Interviewer: What chemical problem does this site pose?

Designer: It asks for two things at once. Helices present a greasy patch of leucine, alanine and isoleucine beside charges of both signs, while a neighbouring loop of histidine, glutamine, glycine, proline and serines offers mostly polar groups and few large side chains. A binder has to bury grease, pair charges and still hold that loop.

Interviewer: The target is the DUF7660 domain-containing protein from Bradyrhizobium, and the binder is an antibody Fv, numbered sequentially along each chain.

Target: MGADMSHRLIDAAPSNASELSAYVESLREHLLAHPEEWEQVTLDQYLEAFAAVLRDHQGPSSLGQSRLLDGHERESMPYAVLARLLHAASIYE
Starting VH and VL: VH: QVQLQQSGPEVVKPGASVKMSCKASGYIFSHYQIHWVRQKPGQGLDWIGYILPKVDLTDYDEKFKGKATLTSDTSTSTAYMELSSLRSEDTAVYYCARRGRRKLTGRAFLYWGQGTLVTVSS VL: DIVMTQSPDSLAVSLGERVTMNCKSSQSLYDSFDKKYDLAWYQQKPGQSPKLLIYWASNRLSGVPDRFSGSGSGTDFTLTISSVQAEDVAVYYCQQSYYLYTFGGGTKLEIK

Co-folded model of the target and the binder:
Amino acid sequence: MGADMSHRLIDAAPSNASELSAYVESLREHLLAHPEEWEQVTLDQYLEAFAAVLRDHQGPSSLGQSRLLDGHERESMPYAVLARLLHAASIYE
Amino acid sequence: QVQLQQSGPEVVKPGASVKMSCKASGYIFSHYQIHWVRQKPGQGLDWIGYILPKVDLTDYDEKFKGKATLTSDTSTSTAYMELSSLRSEDTAVYYCARRGRRKLTGRAFLYWGQGTLVTVSS
Amino acid sequence: DIVMTQSPDSLAVSLGERVTMNCKSSQSLYDSFDKKYDLAWYQQKPGQSPKLLIYWASNRLSGVPDRFSGSGSGTDFTLTISSVQAEDVAVYYCQQSYYLYTFGGGTKLEIK
């Protein structure tokens, strides 16, 4: 049950706002069910870790392109990238 | 105590691929990036890229894109690097390394594997 | 890309001498997120993996002898060994981590 929930978060690739909303709700449910799998369990810790993972993946351009876009910016919305970053923030060191 | 144990040396012919491993212990494997660094004989250190296993997030130095592929297996706490289309100039020791805790030592590489020697010869 | 330049390429000193080696980056390494310089120093002895000595330009890692110190800011950084010991024979590398990761070319230290 817990491992299956984690695998769903890893395999998810939201492609629109509705799918990203469902992903975020799944992430919240994961925190409630398996807090021991999280390093960042307070809102302060989570927000700081999310800022850190974004900072570590900034692009060289002042125009804000992330290195995480894999060259598919026009064909896929960054929802899947954002989902991956939201998940990483739960544990980012 | 954190340990990174790398696979043994490889001797391969030009054009081949090689896949090496970095087995981690002493910490929660999926929570930390594993970095890879190349050192050619008698030369300095070149950063290759990293993987964050929890979310399968990778990033590479531009000169290694298409050359190196980073993967991991959380069930065995092992990170992998595959190098493709090997040439003689790819002969090097390849290290895996892990950062310390971000708030304690920043982005510095605190833990290092012992290195894997890859020799590309005909 | 951030270019890291170390000098000198090599040096030889007597036991007990003070050694200074330099690392210059092509742009500032000040990270406003952490309020630190993203600069580290590593020691690599012959046949061994690199070892972290200094992080955030001037913070000595626990267990590193206090004869090692780091200093500098902006683009100019220095590693100092106050009294060289025989076991300090190694190549020393600086590393930036402000944008991706780049190592300097190294400074080889020998005992004459």
């Amino acid at each position: 049950m817990g491992a299956d929930m984690s695998h769903r978060l890893i395999d998810a690739a939201p492609s629109n706002a509705s799918e990203l909303s469902a992903y975020v709700e799944s992430l919240r449910e994961h925190l409630l069910a398996h807090p021991e799998e999280w390093e960042q369990v307070t809102l302060d810790q989570y927000l700081e870790a999310f800022a850190a993972v974004l900072r570590d993946h900034q692009g060289p351009s002042s125009l804000g392109q992330s290195r995480l876009l894999d060259g598919h910016e026009r064909e896929s919305m960054p929802y899947a990238v954002l989902a991956r970053l939201l998940h990483a923030a739960s544990i980012y060191e | 105590q954190v340990q990174l144990q790398q696979s043994g040396p490889e001797v391969v012919k030009p054009g081949a691929s090689v896949k090496m491993s970095c087995k981690a212990s002493g910490y929660i494997f999926s929570h930390y990036q594993i970095h890879w660094v190349r050192q050619k004989p008698g030369q300095g250190l070149d950063w290759i890229g990293y993987i964050l296993p929890k979310v399968d997030l990778t990033d590479y130095d531009e000169k290694f894109k298409g050359k190196a592929t980073l993967t991991s297996d959380t069930s065995t706490s092992t990170a992998y690097m595959e190098l493709s289309s090997l040439r003689s100039e790819d002969t090097a020791v390849y290290y895996c390394a892990r950062r310390g805790r971000r708030k304690l030592t920043g982005r510095a590489f605190l833990y290092w594997g012992q290195g894997t020697l890859v020799t590309v010869s005909s | 890309d951030i270019v890291m330049t170390q000098s000198p390429d090599s040096l030889a000193v007597s036991l007990g001498e003070r050694v200074t080696m330099n690392c210059k980056s092509s742009q500032s390494l000040y990270d406003s997120f952490d309020k630190k310089y993203d600069l580290a120093w590593y020691q690599q002895k012959p046949g061994q993996s690199p070892k972290l000595l200094i992080y955030w330009a001037s913070n000595r890692l626990s267990g590193v002898p206090d004869r090692f110190s780091g200093s500098g800011s902006g683009t100019d950084f220095t590693l100092t060994i106050s009294s060289v010991q025989a076991e300090d024979v190694a190549v020393y590398y600086c590393q930036q981590s402000y944008y991706l990761y780049t190592f300097g070319g190294g400074t080889k230290l020998e005992i004459k």

Designer: One caution: every structure and binding effect discussed here is inferred by computation, not observed. Whether any of these designs really binds is unknown.

Interviewer: Begin with VH: phenylalanine in place of Asp59. If this is the only difference from the parent sequence, does predicted binding remain the same?

Designer: Asp59 sits in CDR-H2 and makes a salt bridge with the target's Arg67. Predicted binding does not stay the same; it increases, and Phe59 is carried forward. The new ring packs on the target's His57 instead. An aromatic partner for histidine may be worth more here than the single charge pair.

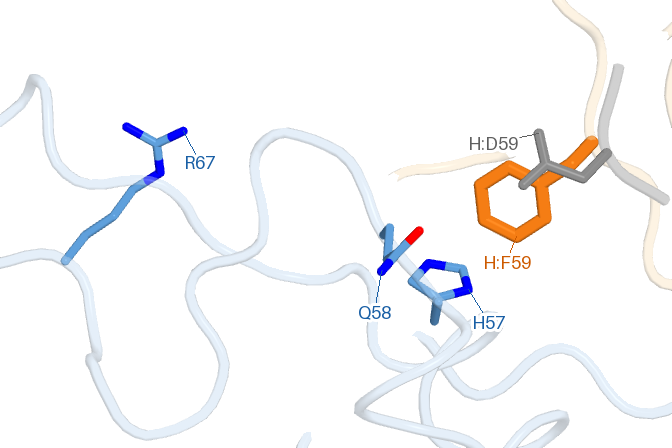
VH phenylalanine in place of Asp59, with target His57, Gln58 and Arg67; the old side chain is gray, the new one orange and the target blue. Throughout, dashed lines are the polar contacts of just the one model drawn; the text goes by what most predictions agree on, which may be fewer bonds.

Interviewer: Next, phenylalanine in place of VH Leu52. Does that substitution weaken the modelled interaction?

Designer: Leu52, also in CDR-H2, packs on the target's Tyr92. The predicted interaction is essentially unaffected, so the parent sequence stands. Phe52 reaches Ala88 and Ile91 as well as Tyr92, but VH Gln33 loses its hydrogen bond to Tyr92, which may offset the extra packing.

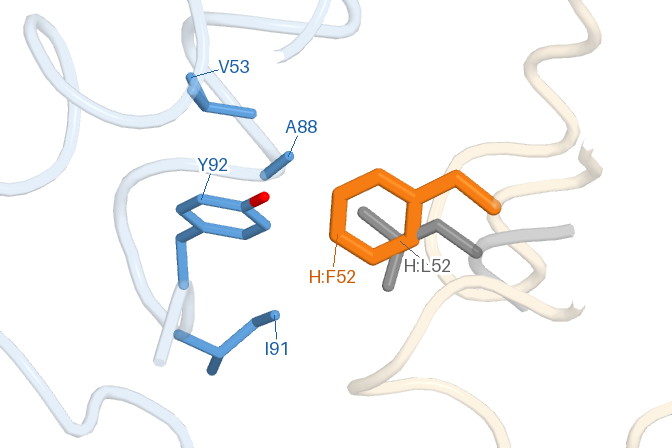
VH phenylalanine in place of Leu52, with target Val53, Ala88, Ile91 and Tyr92.

Interviewer: Now a triple mutant: in VH, arginine in place of Tyr32 and tyrosine in place of Asp56; in VL, asparagine in place of Leu100. How do you characterise its binding?

Designer: Tyr32 packs on the target's Glu93, Asp56 hydrogen-bonds through its backbone to Arg84, and Leu100 packs on Gln58 and bonds to it through its backbone. Predicted binding is about unchanged, and nothing is carried forward. Arg32 forms salt bridges with Glu39 and Glu93, as opposite charges should. Yet Tyr56 and Asn100 make only slight contact, and the whole pose shifts, so gains and losses may cancel.

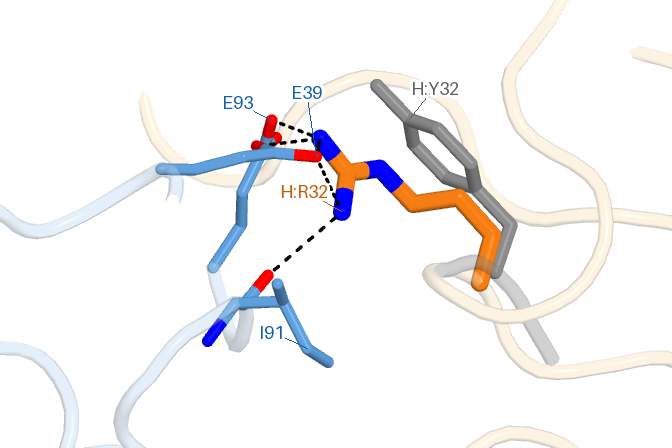
VH arginine in place of Tyr32, with target Glu39, Ile91 and Glu93.

Interviewer: I'd be glad to know whether tyrosine in place of both Lys54 and Arg102 in VH loses or gains affinity relative to the parent sequence.

Designer: Lys54 packs on the target's Ile91. Arg102, in CDR-H3, pairs with Glu48 and packs on Ala52, Tyr92 and Glu93. The prediction is neither gain nor loss, so the parent stays. Tyr54 adds His87 to its packing; Tyr102 keeps its packing but, being uncharged, gives up the salt bridge. Those effects may balance.

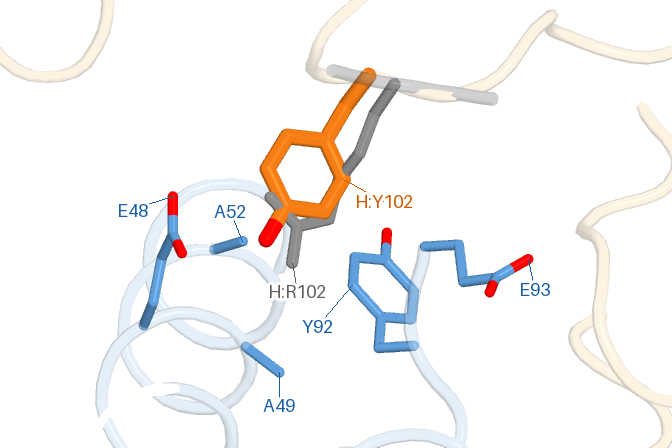
VH tyrosine in place of Arg102, with target Glu48, Ala49, Ala52, Tyr92 and Glu93.

Interviewer: Would aspartate in place of VH Arg99, together with phenylalanine in place of VL Tyr98, compromise the hold on the target?

Designer: Arg99 makes a salt bridge with the target's Asp56 and a hydrogen bond to Tyr92. Tyr98, in CDR-L3, uses its backbone to bond to Arg55 and Gln58. Yes, the hold is predicted to be badly compromised, and the parent is kept. Neither new residue finds a steady contact, and the pose shifts. Putting a negative charge where a positive one faced Asp56 probably hurts, though the two substitutions can't be separated.

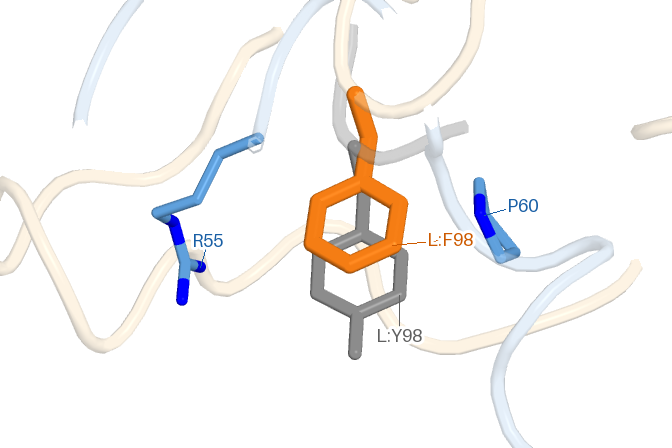
VL phenylalanine in place of Tyr98, with target Arg55 and Pro60.

Interviewer: Take proline in place of Lys54 and lysine in place of Arg101 in VH, plus histidine in place of VL Leu100. Does predicted binding remain the same?

Designer: Lys54 packs on Ile91, Arg101 pairs with Glu93, and Leu100 holds Gln58 by packing and a backbone hydrogen bond. Predicted binding decreases, so the parent remains. All three replacements make only glancing contact: Pro54 with Ile10 and Ile91, Lys101 with Glu93, His100 with Gln58. Lys101 keeps the charge but not the salt bridge, which may be part of the loss.

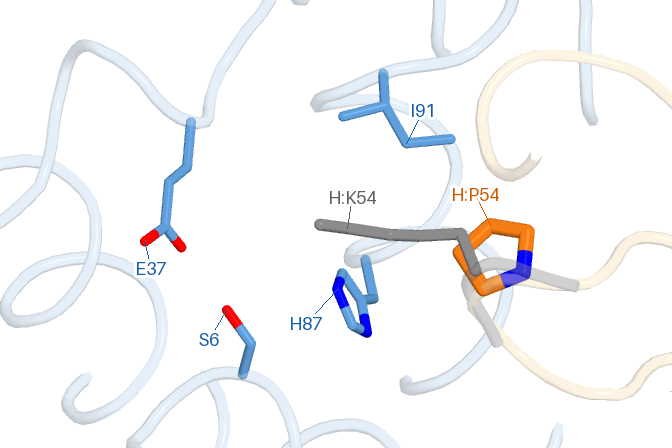
VH proline in place of Lys54, with target Ser6, Glu37, His87 and Ile91.

Interviewer: And lysine in place of Leu52 with glutamate in place of Arg99 in VH, alongside phenylalanine in place of VL Leu100: does this weaken the interaction?

Designer: Leu52 packs on Tyr92, Arg99 pairs with Asp56, and Leu100 holds Gln58. Yes, the interaction is predicted to weaken greatly, and nothing is kept. The model offers no reliable placement for this mutant, so there are no new contacts to read. Glutamate facing Asp56 would plausibly repel it, but that is inference from charge alone.

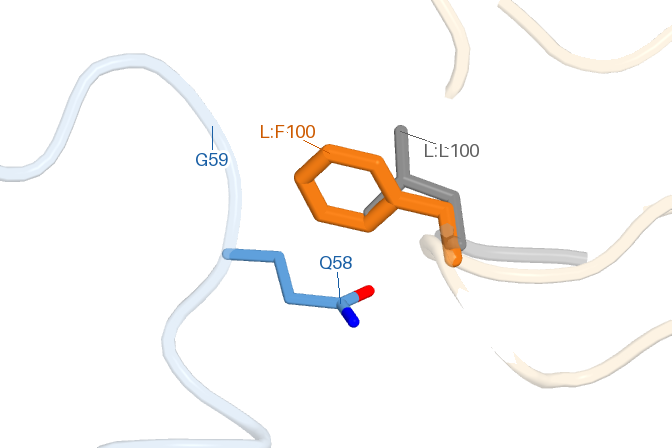
VL phenylalanine in place of Leu100, laid onto the earlier design's pose, with target Gln58 and Gly59.

Interviewer: Characterise another VH triple: isoleucine in place of Leu52, tyrosine in place of Asp56 and tyrosine in place of Arg101.

Designer: The old residues pack on Tyr92, bond to Arg84 through the backbone, and pair with Glu93, respectively. Predicted binding is impaired, and the parent stands. Ile52 still packs on Tyr92, Tyr56 merely grazes Ile10 and Arg84, and Tyr101 packs on Glu93 without a charge to offer it. That lost salt bridge may contribute, but the pose also shifts and Phe59 leaves His57.

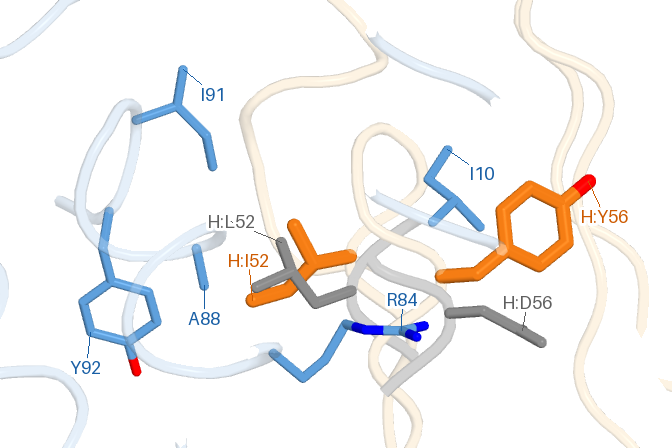
VH tyrosine in place of Asp56 and isoleucine in place of Leu52, with target Ile10, Arg84, Ala88, Ile91 and Tyr92.

Interviewer: Does aspartate in place of Gln33, with phenylalanine in place of Lys54, both in VH, lose or gain affinity?

Designer: Gln33, in CDR-H1, hydrogen-bonds to Tyr92, and Lys54 packs on Ile91. The mutant is predicted to gain affinity, so both substitutions join the parent sequence. Asp33 now hydrogen-bonds to His57 and packs on it, while Phe54 spreads over His87, Ala88 and Ile91. A nonpolar ring suits that greasy patch, though the pair shares the credit.

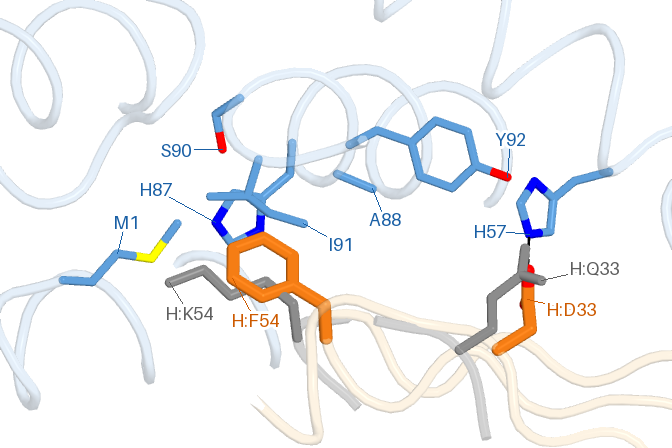
VH phenylalanine in place of Lys54 and aspartate in place of Gln33, with target Met1, His57, His87, Ala88, Ser90, Ile91 and Tyr92.

Interviewer: From that new parent, would leucine in place of Phe59 and tyrosine in place of Arg102, again in VH, compromise the hold?

Designer: Phe59 now packs on the target's Gly59, Pro60 and Ser61, and Arg102 pairs with Glu48 while packing on Ala52, Tyr92 and Glu93. The hold is predicted to stay about the same, and the parent is unchanged. Leu59 keeps only Pro60, and Tyr102 keeps the packing without the salt bridge. Arg99 picks up a salt bridge with Asp56, which may compensate.

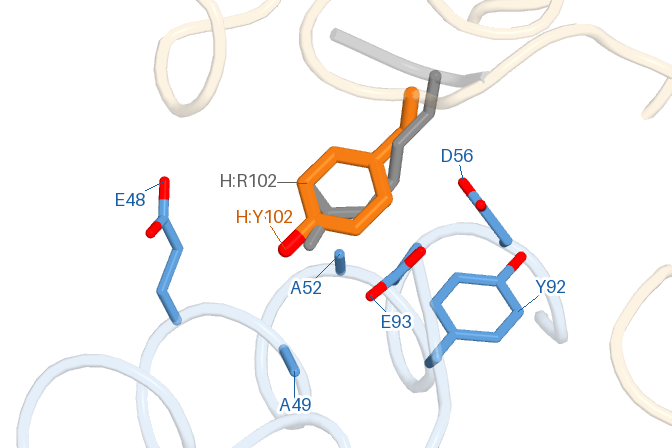
VH tyrosine in place of Arg102, with target Glu48, Ala49, Ala52, Asp56, Tyr92 and Glu93.

Interviewer: Three in VH: arginine in place of His31, glutamate in place of Asp33, and aspartate in place of Phe59. Does predicted binding remain the same?

Designer: His31 packs on Ile91, Asp33 holds His57, and Phe59 lies against Gly59, Pro60 and Ser61. Predicted binding increases, and all three are carried forward. Arg31 pairs with Glu39 and Glu93. Glu33 hydrogen-bonds to His57 and Tyr92, despite sitting near the like-charged Asp56. Asp59 restores the original residue, but it now hydrogen-bonds to Ser61's side chain and backbone rather than pairing with Arg67. More polar and charged partners probably help; how much each contributes is unclear.

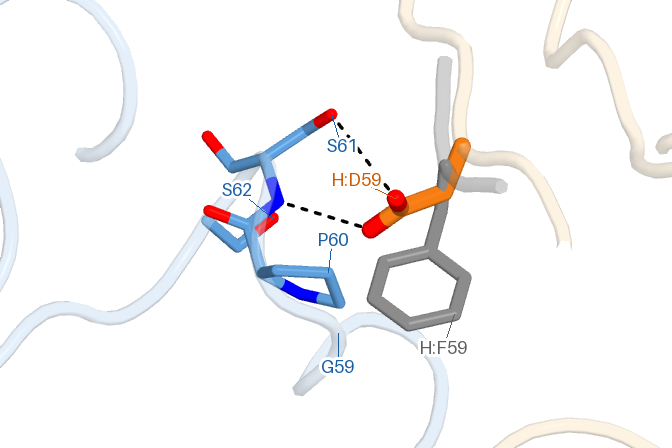
VH aspartate in place of Phe59, with target Gly59, Pro60, Ser61 and Ser62.

Interviewer: Then glycine in place of that Asp59 in VH. Does it weaken the interaction?

Designer: Asp59 packs on Gly59, Pro60 and Ser61 and hydrogen-bonds to Ser61. Yes, the interaction is predicted to weaken greatly, so Asp59 stays. Glycine has no side chain to replace those contacts, and the neighbouring Thr58 also loses its backbone bond to Ser61. As the only change, this points to the aspartate side chain itself mattering in this parent.

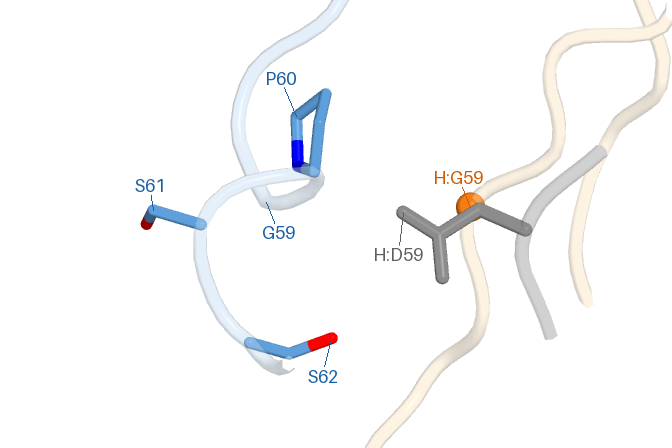
VH glycine in place of Asp59, with target Gly59, Pro60, Ser61 and Ser62.

Interviewer: How do you characterise histidine in place of Leu57 and glutamine in place of Asp59 in VH, with methionine in place of VL Leu100?

Designer: Leu57 packs on the target's His57, Asp59 holds Ser61 and its neighbours, and Leu100 packs on Gly59. Predicted binding is severely impaired, and the parent is kept. Yet the new contacts look respectable: VH His57 packs on target His57, Ser61 and Leu63; Gln59 hydrogen-bonds to the backbone of Gln58 and Ser61; Met100 packs on Gly59 and Pro60. The contacts don't explain the size of the drop.

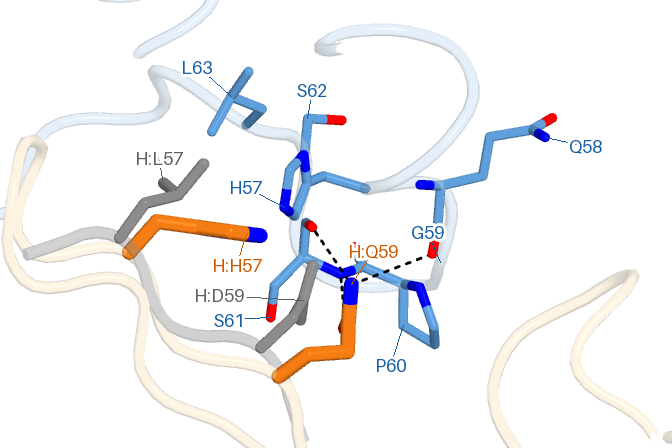
VH glutamine in place of Asp59 and histidine in place of Leu57, with target His57, Gln58, Gly59, Pro60, Ser61, Ser62 and Leu63.

Interviewer: In VL, does serine in place of Asn59 lose or gain affinity?

Designer: Asn59, in CDR-L2, has no steady contact with the target. The prediction is neither gain nor loss, and the parent is unchanged. Ser59 makes no steady contact either, so a small polar swap away from the interface plausibly has little to disturb.

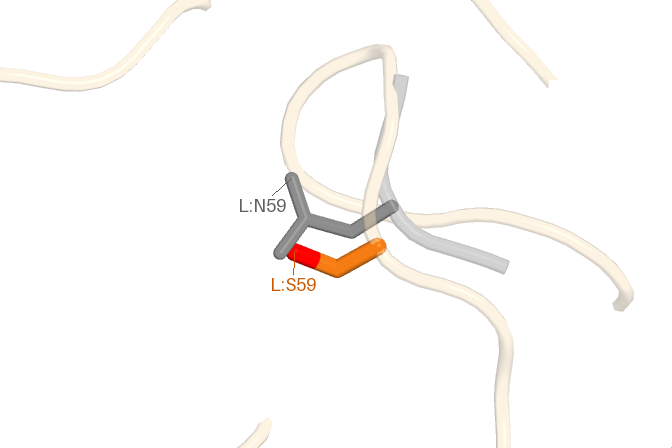
VL serine in place of Asn59, with no target residue close enough to be drawn.

Interviewer: Back to VH: would leucine in place of Asp59 compromise the hold?

Designer: The aspartate's hydrogen bonds to Ser61 and its packing on Gly59, Pro60 and Ser61 are at stake. Yes, the hold is predicted to be weaker, so Asp59 remains. Leu59 packs on His57 and Gly59, but a nonpolar side chain can't replace the hydrogen bonds to Ser61, the likeliest reason for the loss.

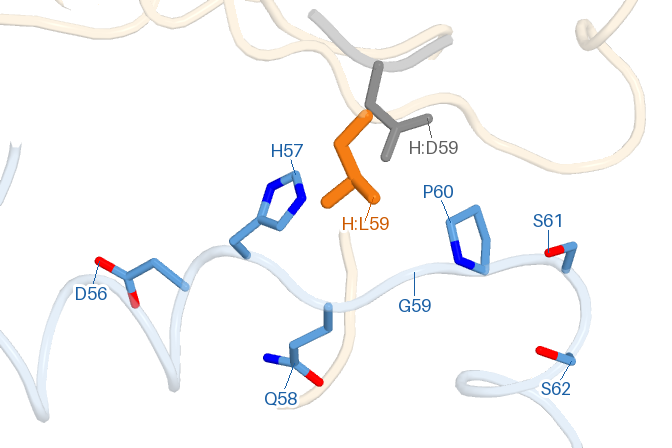
VH leucine in place of Asp59, with target Asp56, His57, Gln58, Gly59, Pro60, Ser61 and Ser62.

Interviewer: If valine replaces VH Tyr50 and tryptophan replaces VL Tyr98, does predicted binding remain the same?

Designer: Tyr50 packs on His57, and Tyr98 bonds to Arg55 through its backbone. Predicted binding decreases sharply, and neither change is kept. Val50 finds no steady partner, and Trp98 only skims Arg55 and Gln58. Valine is smaller and lacks the ring that met His57, which may be part of it, but the two changes come together.

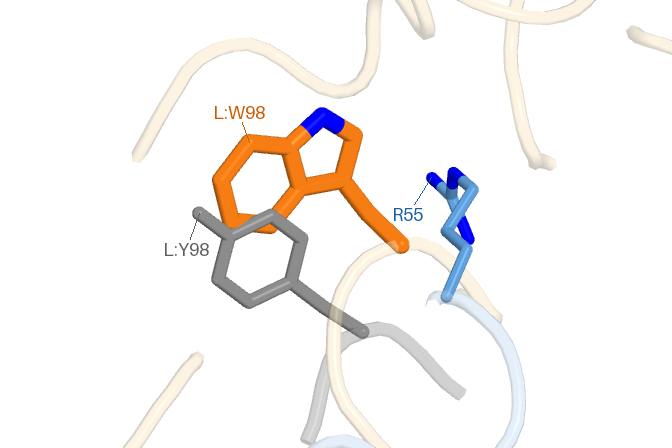
VL tryptophan in place of Tyr98, with target Arg55.

Interviewer: Does the interaction weaken with tyrosine in place of both Arg31 and Phe54 in VH, and leucine in place of Phe33 in VL?

Designer: Arg31 packs on Glu39 and Ile91 and pairs with Glu39 and Glu93. Phe54 covers His87, Ala88 and Ile91, while Phe33, in CDR-L1, covers Ala51, Ala52 and Arg55. Yes, it is predicted to weaken, and the parent stands. All three replacements keep the same packing partners, but Tyr31 cannot form the salt bridges. That lost charge is a likely contributor, not a proven one.

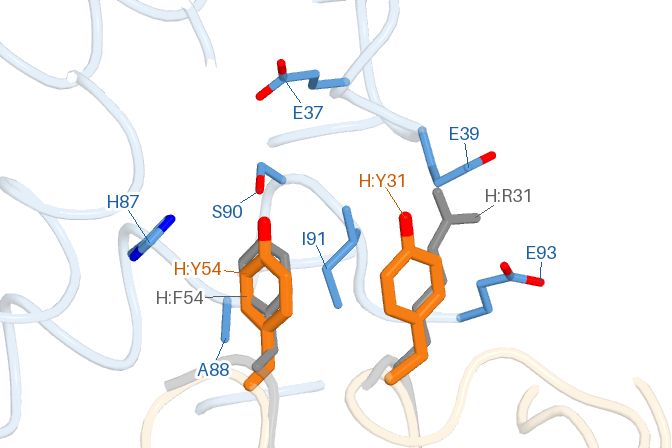
VH tyrosine in place of Phe54 and of Arg31, with target Glu37, Glu39, His87, Ala88, Ser90, Ile91 and Glu93.

Interviewer: Characterise proline in place of Asp59 and threonine in place of Arg102 in VH, with phenylalanine in place of VL Leu100.

Designer: Asp59 holds Ser61, Arg102 pairs with Asp56 and packs on Ala52, Tyr92 and Glu93, and Leu100 packs on Gly59. Predicted binding is severely impaired, so the parent is retained. With no dependable pose, new contacts can't be described. Proline and threonine can't supply the charges they replace, which may matter.

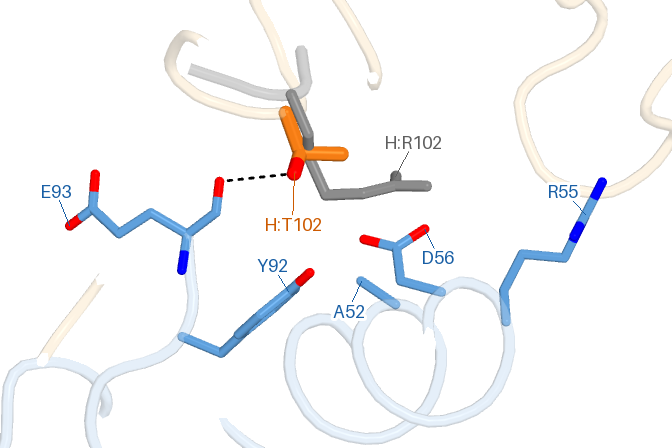
VH threonine in place of Arg102, with target Ala52, Arg55, Asp56, Tyr92 and Glu93.

Interviewer: Which sequence is best overall, then?

Designer: The parent with Arg31, Glu33, Phe54 and Asp59 in VH. It is predicted to be far better than the start, with moderate confidence in its interface. Asp59 matches the starting residue, so only the other three differ.

Best VH and VL: VH: QVQLQQSGPEVVKPGASVKMSCKASGYIFSRYEIHWVRQKPGQGLDWIGYILPFVDLTDYDEKFKGKATLTSDTSTSTAYMELSSLRSEDTAVYYCARRGRRKLTGRAFLYWGQGTLVTVSS VL: DIVMTQSPDSLAVSLGERVTMNCKSSQSLYDSFDKKYDLAWYQQKPGQSPKLLIYWASNRLSGVPDRFSGSGSGTDFTLTISSVQAEDVAVYYCQQSYYLYTFGGGTKLEIK

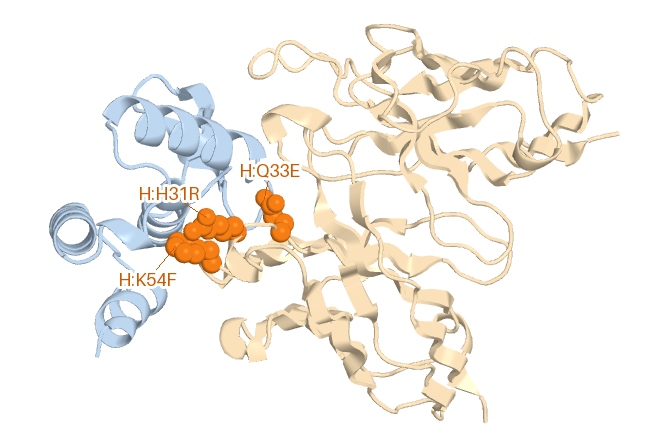
The whole final complex, with the target pale blue, the binder pale orange, and the side chains that differ from the start shown as orange spheres.

Interviewer: So what does this target want from a binder?

Designer: For the greasy helix patch of His87, Ala88 and Ile91, the predictions favor an aromatic at VH 54; proline there appears only in a weaker mutant. For the acidic residues, they favor positive charge: arginine at VH 31 facing Glu39 and Glu93, at 99 near Asp56, and at 101 facing Glu93. Acidic replacements at 99 appear only in much weaker mutants, always with other changes. VH 102 is more forgiving: tyrosine is tolerated twice in combination, while threonine appears in a failing one.

For the loop, VH 59 is the best-tested position. Aspartate is favored once Arg31, Glu33 and Phe54 are in place, and glycine or leucine alone costs predicted binding. That depends on context, because phenylalanine beats aspartate in the starting design. Glutamate at VH 33 can reach His57 and Tyr92, and Tyr50 is best left alone on present evidence.

In VL, keeping Tyr98 and Leu100 is the cautious choice. Changes at 98 appear only in much weaker mutants, and those at 100 never in an improved one, though none is tested alone. Above all, avoid removing a charge or hydrogen bond that already has a partner, and don't assume that more contacts mean tighter predicted binding.